# Designing a minibinder against UPF0125 protein SKTS_36600

The target is the bacterial UPF0125 protein SKTS_36600.

Target sequence: MIVGVAYAATTRQAWLTVQLPDGATVKDAIERSGVLKQFPEIDLEQQKVGIFSKVCKLDAVLADGDRVEIYRPITCDPKAVRRKAKAEGAESDEAS

Starting binder sequence: QELSYEDLADLILFELKIFFEENDYGEEGKKAYRKFRRYLRRNRGKNLTPAQAYKAMEKIIEEL

Structure prediction before any mutation:
């Protein structure tokens, strides 16, 4: 079966296609597409994935023609900025 | 191959929806989501780049 893998970042994007055996999962599609090598910032433990704007698990079984989507986390959260400043203060004594 | 404008818009809108749901923005998040969706629809003929679309989304979040 043939499925798509989509990921968009601010400076570039990928729309990749990959051929998989029947019964392949979302994780199989992502790993075989080469998107992780193209975008090393992707971390499947930190980022949600889905199919056609519906969040799913990495072990979800794919159908022919599905589009796997990797969702970029939003990094401009004001709460995240405050947490980063606090964490930097707590980490001031790290070994260097 | 590049995503079509509609596919790019759907992807970014869904990322924003997840962000507002995970951070419990409530009605303010719903309003911001609709504002961004309207922005993307208004700019359909201009074929915005990912950079332009993400910048507009970030401005909406920062204004909350």
């Amino acid at each position: 079966m043939i499925v798509g893998v989509a990921y968009a970042a601010t400076t570039r994007q990928a729309w990749l296609t990959v051929q998989l055996p029947d019964g392949a999962t979302v994780k199989d599609a992502i790993e075989r597409s080469g998107v992780l090598k193209q975008f090393p910032e992707i971390d499947l433990e930190q980022q949600k994935v889905g199919i056609f704007s519906k969040v799913c698990k990495l072990d979800a079984v794919l159908a022919d023609g599905d589009r796997v989507e990797i969702y970029r986390p939003i990094t401009c959260d004001p709460k995240a900025v405050r947490r980063k400043a606090k964490a930097e203060g707590a980490e001031s004594d790290e070994a260097s | 191959q590049e995503l079509s404008y509609e596919d790019l818009a759907d992807l970014i809108l869904f990322e924003l929806k997840i962000f507002f749901e995970e951070n419990d923005y409530g009605e303010e998040g719903k309003k911001a989501y609709r504002k961004f969706r309207r922005y993307l629809r208004r700019n359909r003929g201009k074929n915005l780049t990912p950079a332009q679309a993400y910048k507009a989304m970030e401005k909406i979040i920062e204004e909350l």

Every structure here is predicted, and every binding outcome is inferred from those predictions rather than measured.

## The loop after the first helix

What happens when Y25->F removes a hydroxyl from this binder loop? Predicted binding is about unchanged, so the starting design remains the reference. Phenylalanine rests against target P78, which tyrosine only grazes, but the closer nonpolar contact brings no clear benefit.

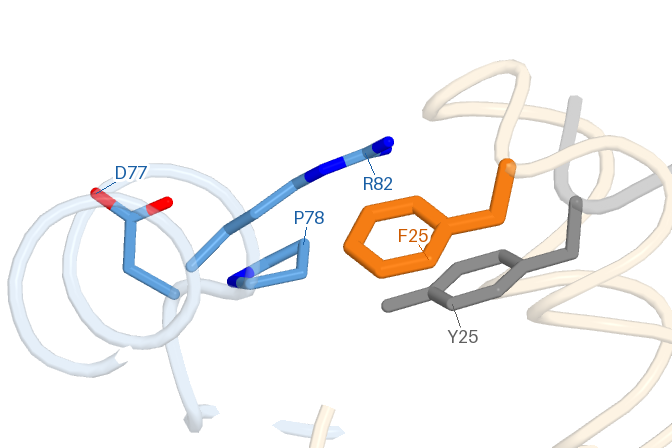
Y25->F, with the old side chain gray, the new one orange, and target D77, P78 and R82 blue. Only one of the repeated predictions is pictured each time, with dashes for its possible hydrogen bonds; a bond that most other predictions lack is treated as absent in the text.

## The first and third helices

How does the binder respond to D7->A in its first helix and E62->R in its third? The pair is expected to enhance affinity, and this variant becomes the reference. Position 7 gives up its salt bridge to target R67, but binder D10 takes it over. R62 only brushes target D77, where glutamate has no steady contact. Neither mutation can be credited alone.

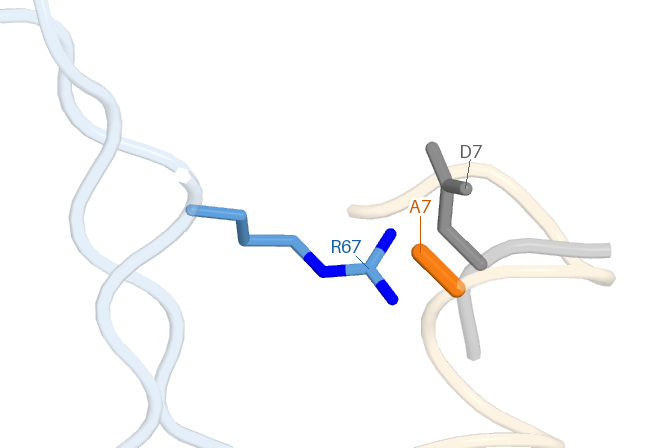
D7->A beside target R67.

What if two aromatics go, through F14->A in the first helix and Y54->R in the third? The result is a better predicted binder, and both mutations are kept. A14 still meets target S53 and Y71, though no longer K54 or V55. R54 retains tyrosine's hydrogen bond to the backbone of target A8 and adds one to A9, which may offset the like charge of nearby target R72. Binder D10 also gains a backbone hydrogen bond to target S53.

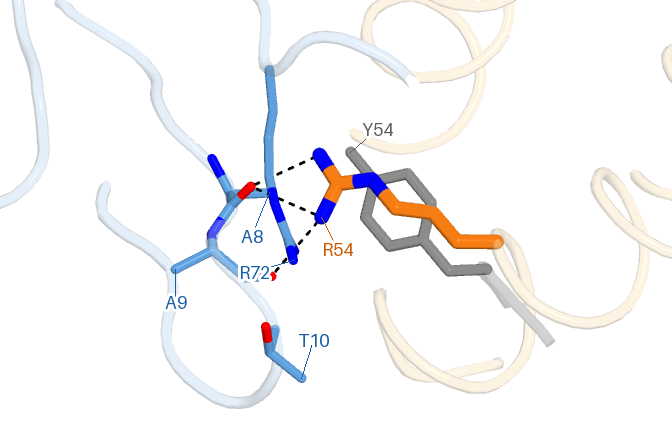
Y54->R among target A8, A9, T10 and R72.

Where do A7->E, L8->H and D10->T, all in the first helix, take the design? They are predicted to diminish binding sharply. Position 7 stays against target W15, and position 8 remains marginal. T10, however, loses both the salt bridge to target R67 and the hydrogen bond to target S53, plausibly the main cost.

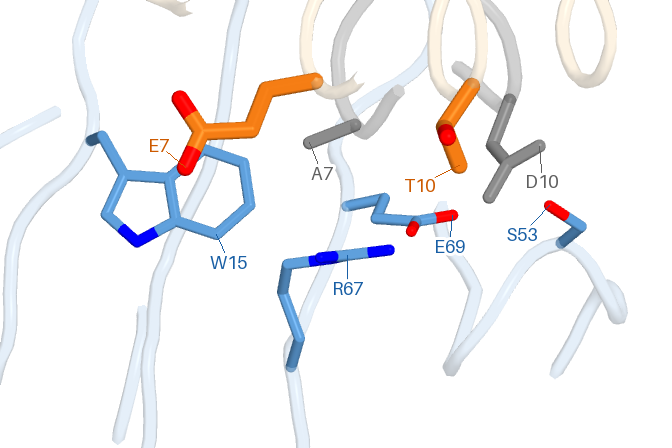
D10->T and A7->E with target W15, S53, R67 and E69.

What comes of Q1->S at the N-terminus, L11->V in the first helix and E28->D in the second? The predicted effect is positive, making this the reference. S1 loses a backbone hydrogen bond with target W15, V11 keeps target E69 but releases A8 and Y71, and position 28 has no steady contact either way. Meanwhile, binder A7 settles against target R67, and D10 against target F52 and S53. Perhaps the smaller valine lets the helix seat differently, though its contribution is not isolated.

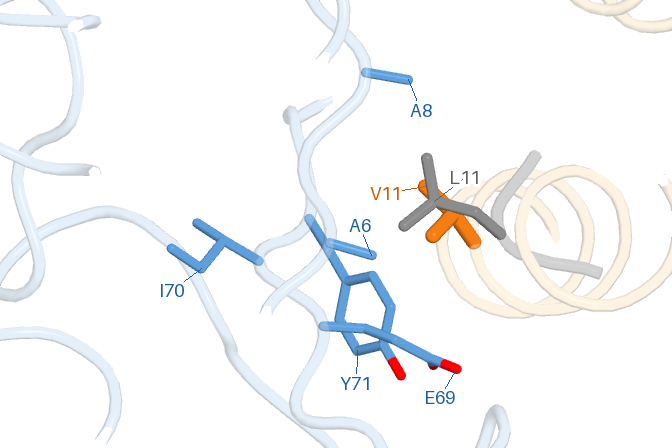
L11->V near target A6, A8, E69 and Y71.

And P50->V, alone in the third helix? It is expected to reduce affinity and is dropped. Proline touches target A8 and Q13, whereas valine keeps only A8. Both are nonpolar, so proline's shape or backbone rigidity may be what suits this spot.

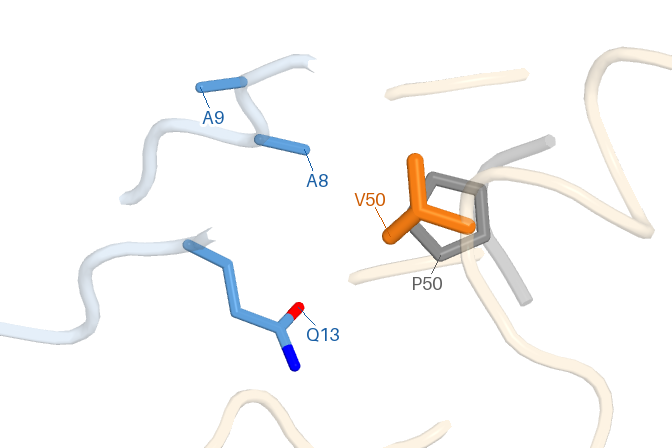
P50->V beside target A8, A9 and Q13.

How do E6->D, A14->Q and E15->S fare along the first helix? They make a much poorer predicted binder. Position 6 loses only a faint contact with target R67. Q14 keeps target Y71 but leaves S53. S15 preserves the hydrogen bond to the backbone of target R72, yet lacks glutamate's packing against Y71 and R72. Glutamate's length may therefore matter alongside its polar tip.

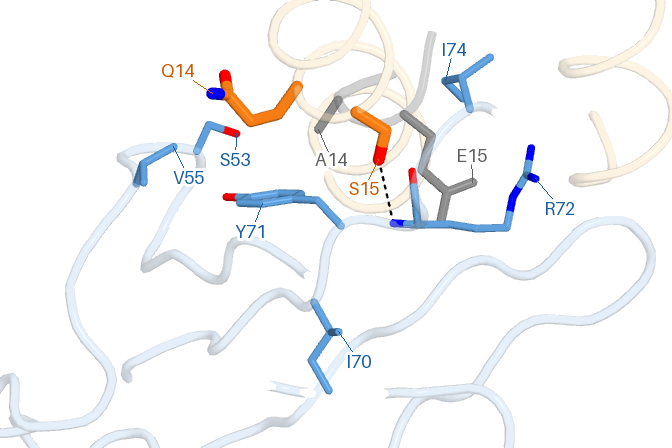
E15->S and A14->Q with target S53, Y71 and R72.

Suppose V11->L restores leucine, with E2->L and N23->I at opposite ends of the same helix: what follows? The predicted effect is negative, and the reference stands. L2 engages target Q13 more fully, I23 finds a new partner in target V81, and L11 trades target E69 for A6 and Y7. These contacts do not readily explain the decline.

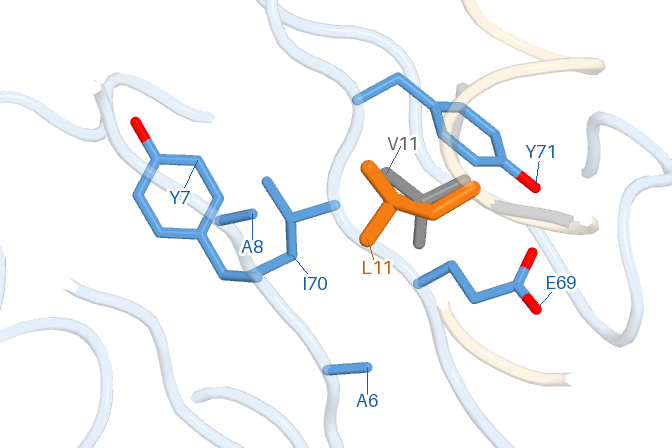
V11->L among target A6, Y7 and E69.

## The N-terminal end and the helical face beyond it

What does extra bulk in the first helix do, with L3->F and A14->V? It is predicted to diminish binding. Leucine lies against target A6, A8, Q13 and W15, with a backbone hydrogen bond to Q13, while phenylalanine retains only W15. V14 keeps alanine's partners, but binder D10 loses its hold on target F52 and S53. Either larger side chain could be disturbing the fit.

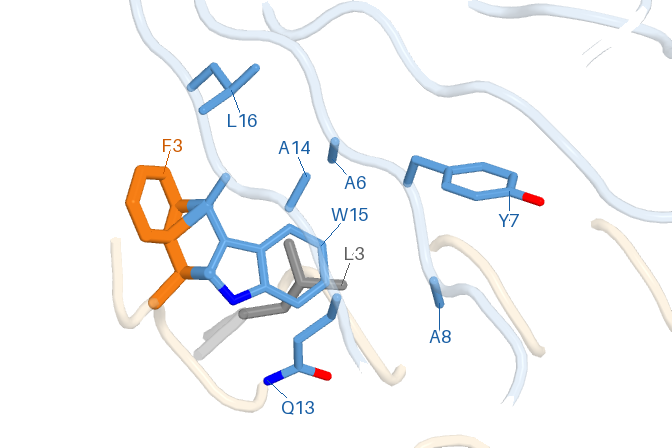
L3->F near target A6, A8, Q13 and W15.

What about more polar replacements in that helix, L3->H and F19->R? These are expected to reduce affinity greatly. H3 holds none of leucine's contacts. R19 still reaches target I74, as phenylalanine does, but binder M57 and I61 both lose it, suggesting that a charge sits badly in this hydrophobic cluster.

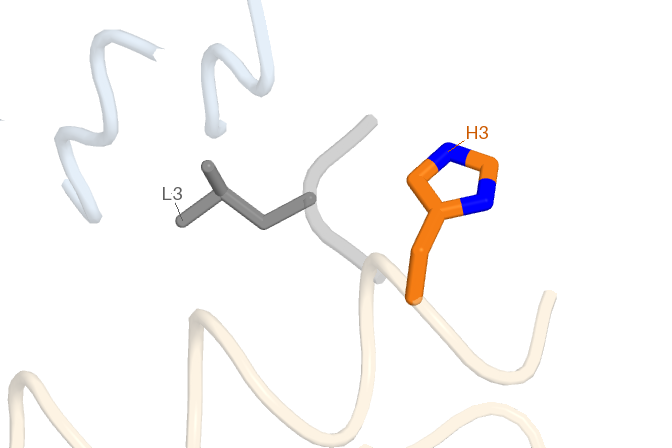
L3->H, with the old binder laid onto the new pose and no target residue close enough to draw.

Does S4->E, early in the first helix, make a difference? It is predicted to boost binding and joins the reference. Serine has no steady partner, whereas glutamate lies against target W15 and makes a backbone hydrogen bond to Q13. Binder L3 gives up target A6 and Q13, but V11 and L8 respectively pick them up, and binder A51 regains a backbone hydrogen bond with target T10. The gain belongs to this mutation, possibly through the whole rearrangement.

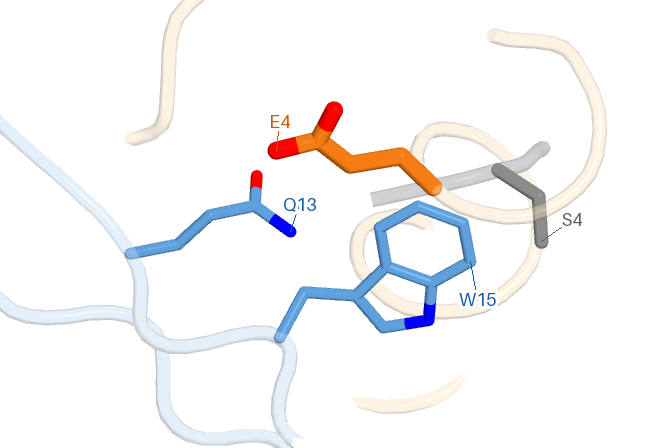
S4->E beside target Q13 and W15.

What does glutamate do one position earlier, as L3->E? The predicted effect is strongly negative. Both side chains touch target W15, so the contacts do not explain it. One possibility is that a carboxylate is costly to shield from water where leucine sits comfortably.

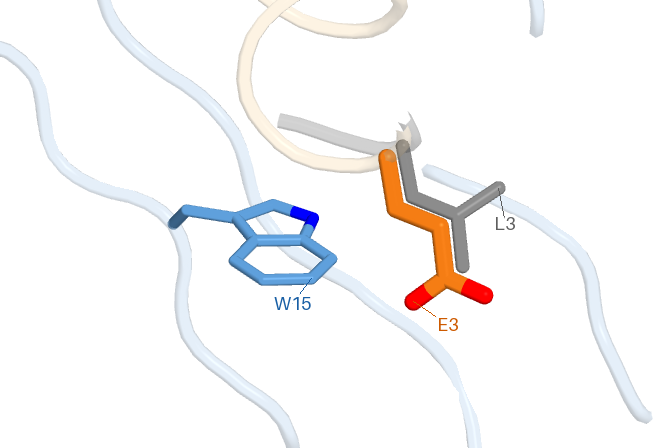
L3->E beside target W15.

How does L3->E behave alongside Y25->F in the loop and K31->R in the second helix? This variant is a poorer predicted binder than the reference. E3 still meets target W15, and position 31 makes no steady contact. F25 keeps tyrosine's contact with target R82 and adds V81, which may soften the penalty.

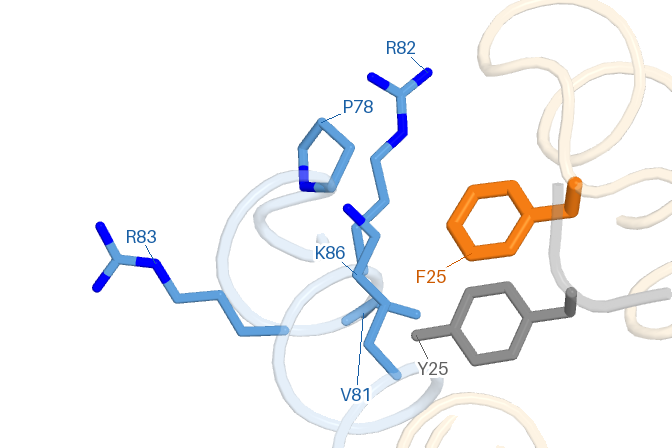
Y25->F near target P78, V81 and R82.

What if that first-helix leucine becomes a polar aromatic, L3->Y? The mutation is expected to reduce affinity. Tyrosine loses target W15 and finds no steady replacement. Binder A7 and L8 take up W15, with L8 leaving target Q13, but apparently do not compensate.

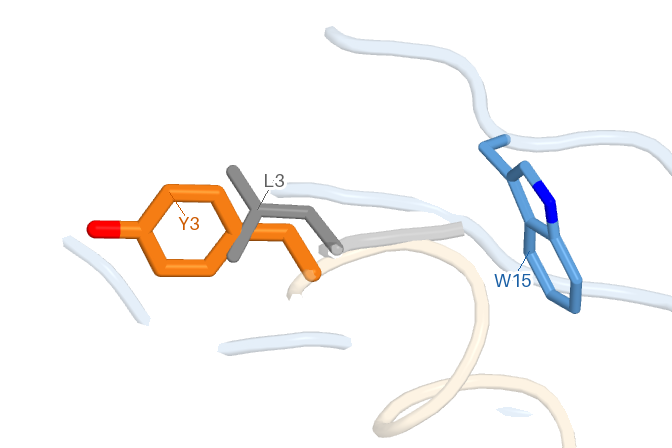
L3->Y with target W15.

Farther along the helix, what do A14->N and L16->V bring? They are predicted to diminish binding substantially. N14 keeps target S53 and Y71 and even adds a hydrogen bond to Y71, but binder D10 loses its bond to S53. The shorter V16 scarcely reaches target I74, which leucine contacts. Crowding at position 14, looser hydrophobic packing, or both may outweigh the new bond.

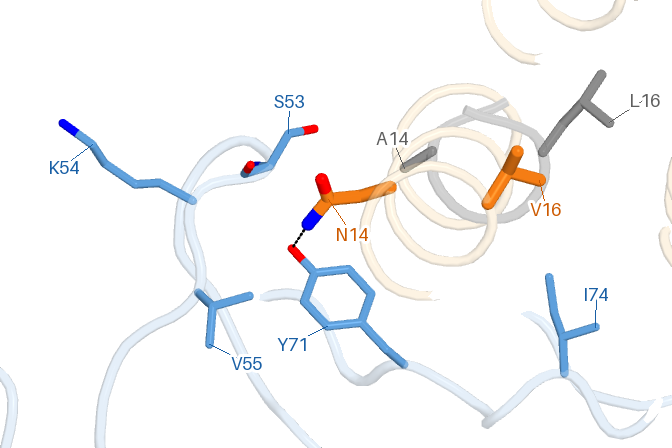
A14->N and L16->V with target S53, Y71 and I74.

What happens when L3->E in the first helix meets P50->V in the third? The predicted effect is negative. E3 retains target W15, while V50 keeps target A8 and exchanges T11 and R12 for Q13. Neighbouring binder A51 loses its backbone hydrogen bond with target T10, consistent with proline helping to position this segment. The contacts leave unclear why the loss is milder than with L3->E alone.

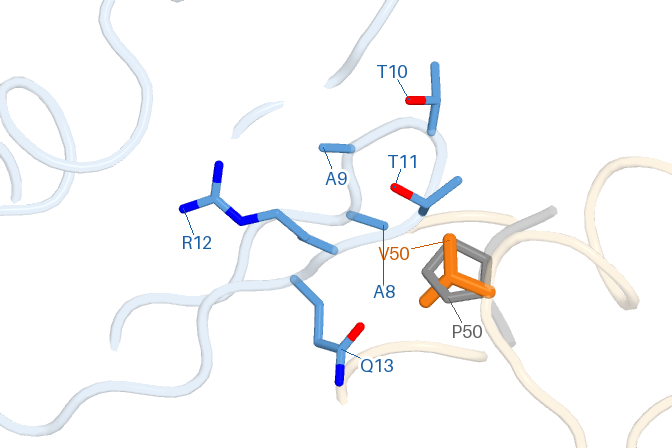
P50->V among target A8, T10, T11, R12 and Q13.

And L3->E with only the second-helix mutation K31->R? This is a much poorer predicted binder. Position 3 again keeps target W15, and position 31 again has no steady partner. The variant that also carries Y25->F suffers less, suggesting that F25 helps in this setting despite making no clear difference in the starting design.

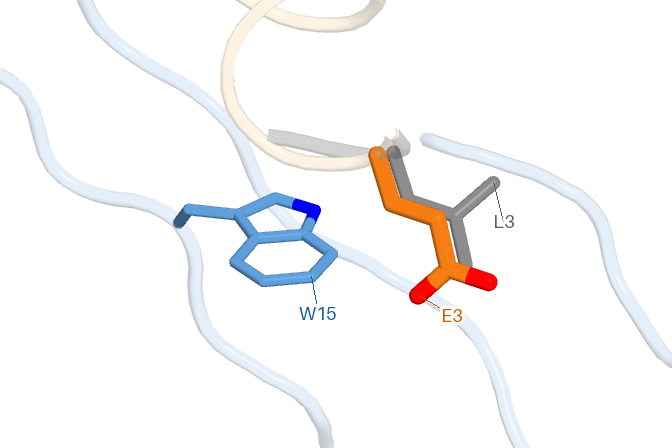
L3->E next to target W15.

## The whole interface

The best design is the reference established by S4->E, which also carries Q1->S, D7->A, L11->V, F14->A, E28->D, Y54->R and E62->R. It is a far better predicted binder than the start, with a confidently modelled interface.

Final binder sequence: SELEYEALADVILAELKIFFEENDYGEDGKKAYRKFRRYLRRNRGKNLTPAQARKAMEKIIREL

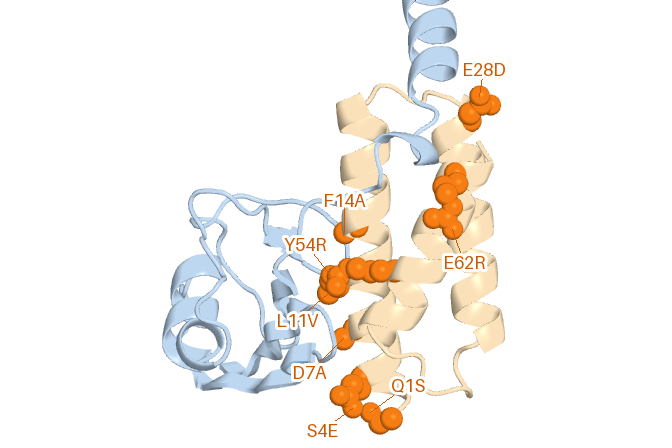
The final complex, with the target pale blue, the binder pale orange, and side chains that differ from the start as orange spheres.

So what does this target want? Near target W15 and Q13, the predictions favor leucine at binder position 3 and glutamate at 4. Along the first helix, they favor small side chains at 7, 11 and 14, although these arrive with other mutations. Binder D10 and E22 supply acids for target R67 and K48, while the long E15 reaches target Y71 and R72.

Hydrophobic binder residues L16, F19, M57 and I61 surround target I74. Against the target stretch from A8 to R12, the models favor proline at binder position 50, with A51 and R54 hydrogen-bonding to the target backbone.

The predictions argue against charged or aromatic replacements at binder position 3 and valine at 50. With less certainty, because the mutations come in groups, they also disfavor enlarging 14, removing the acid at 10, shortening 15 or 16, and placing a charge at 19.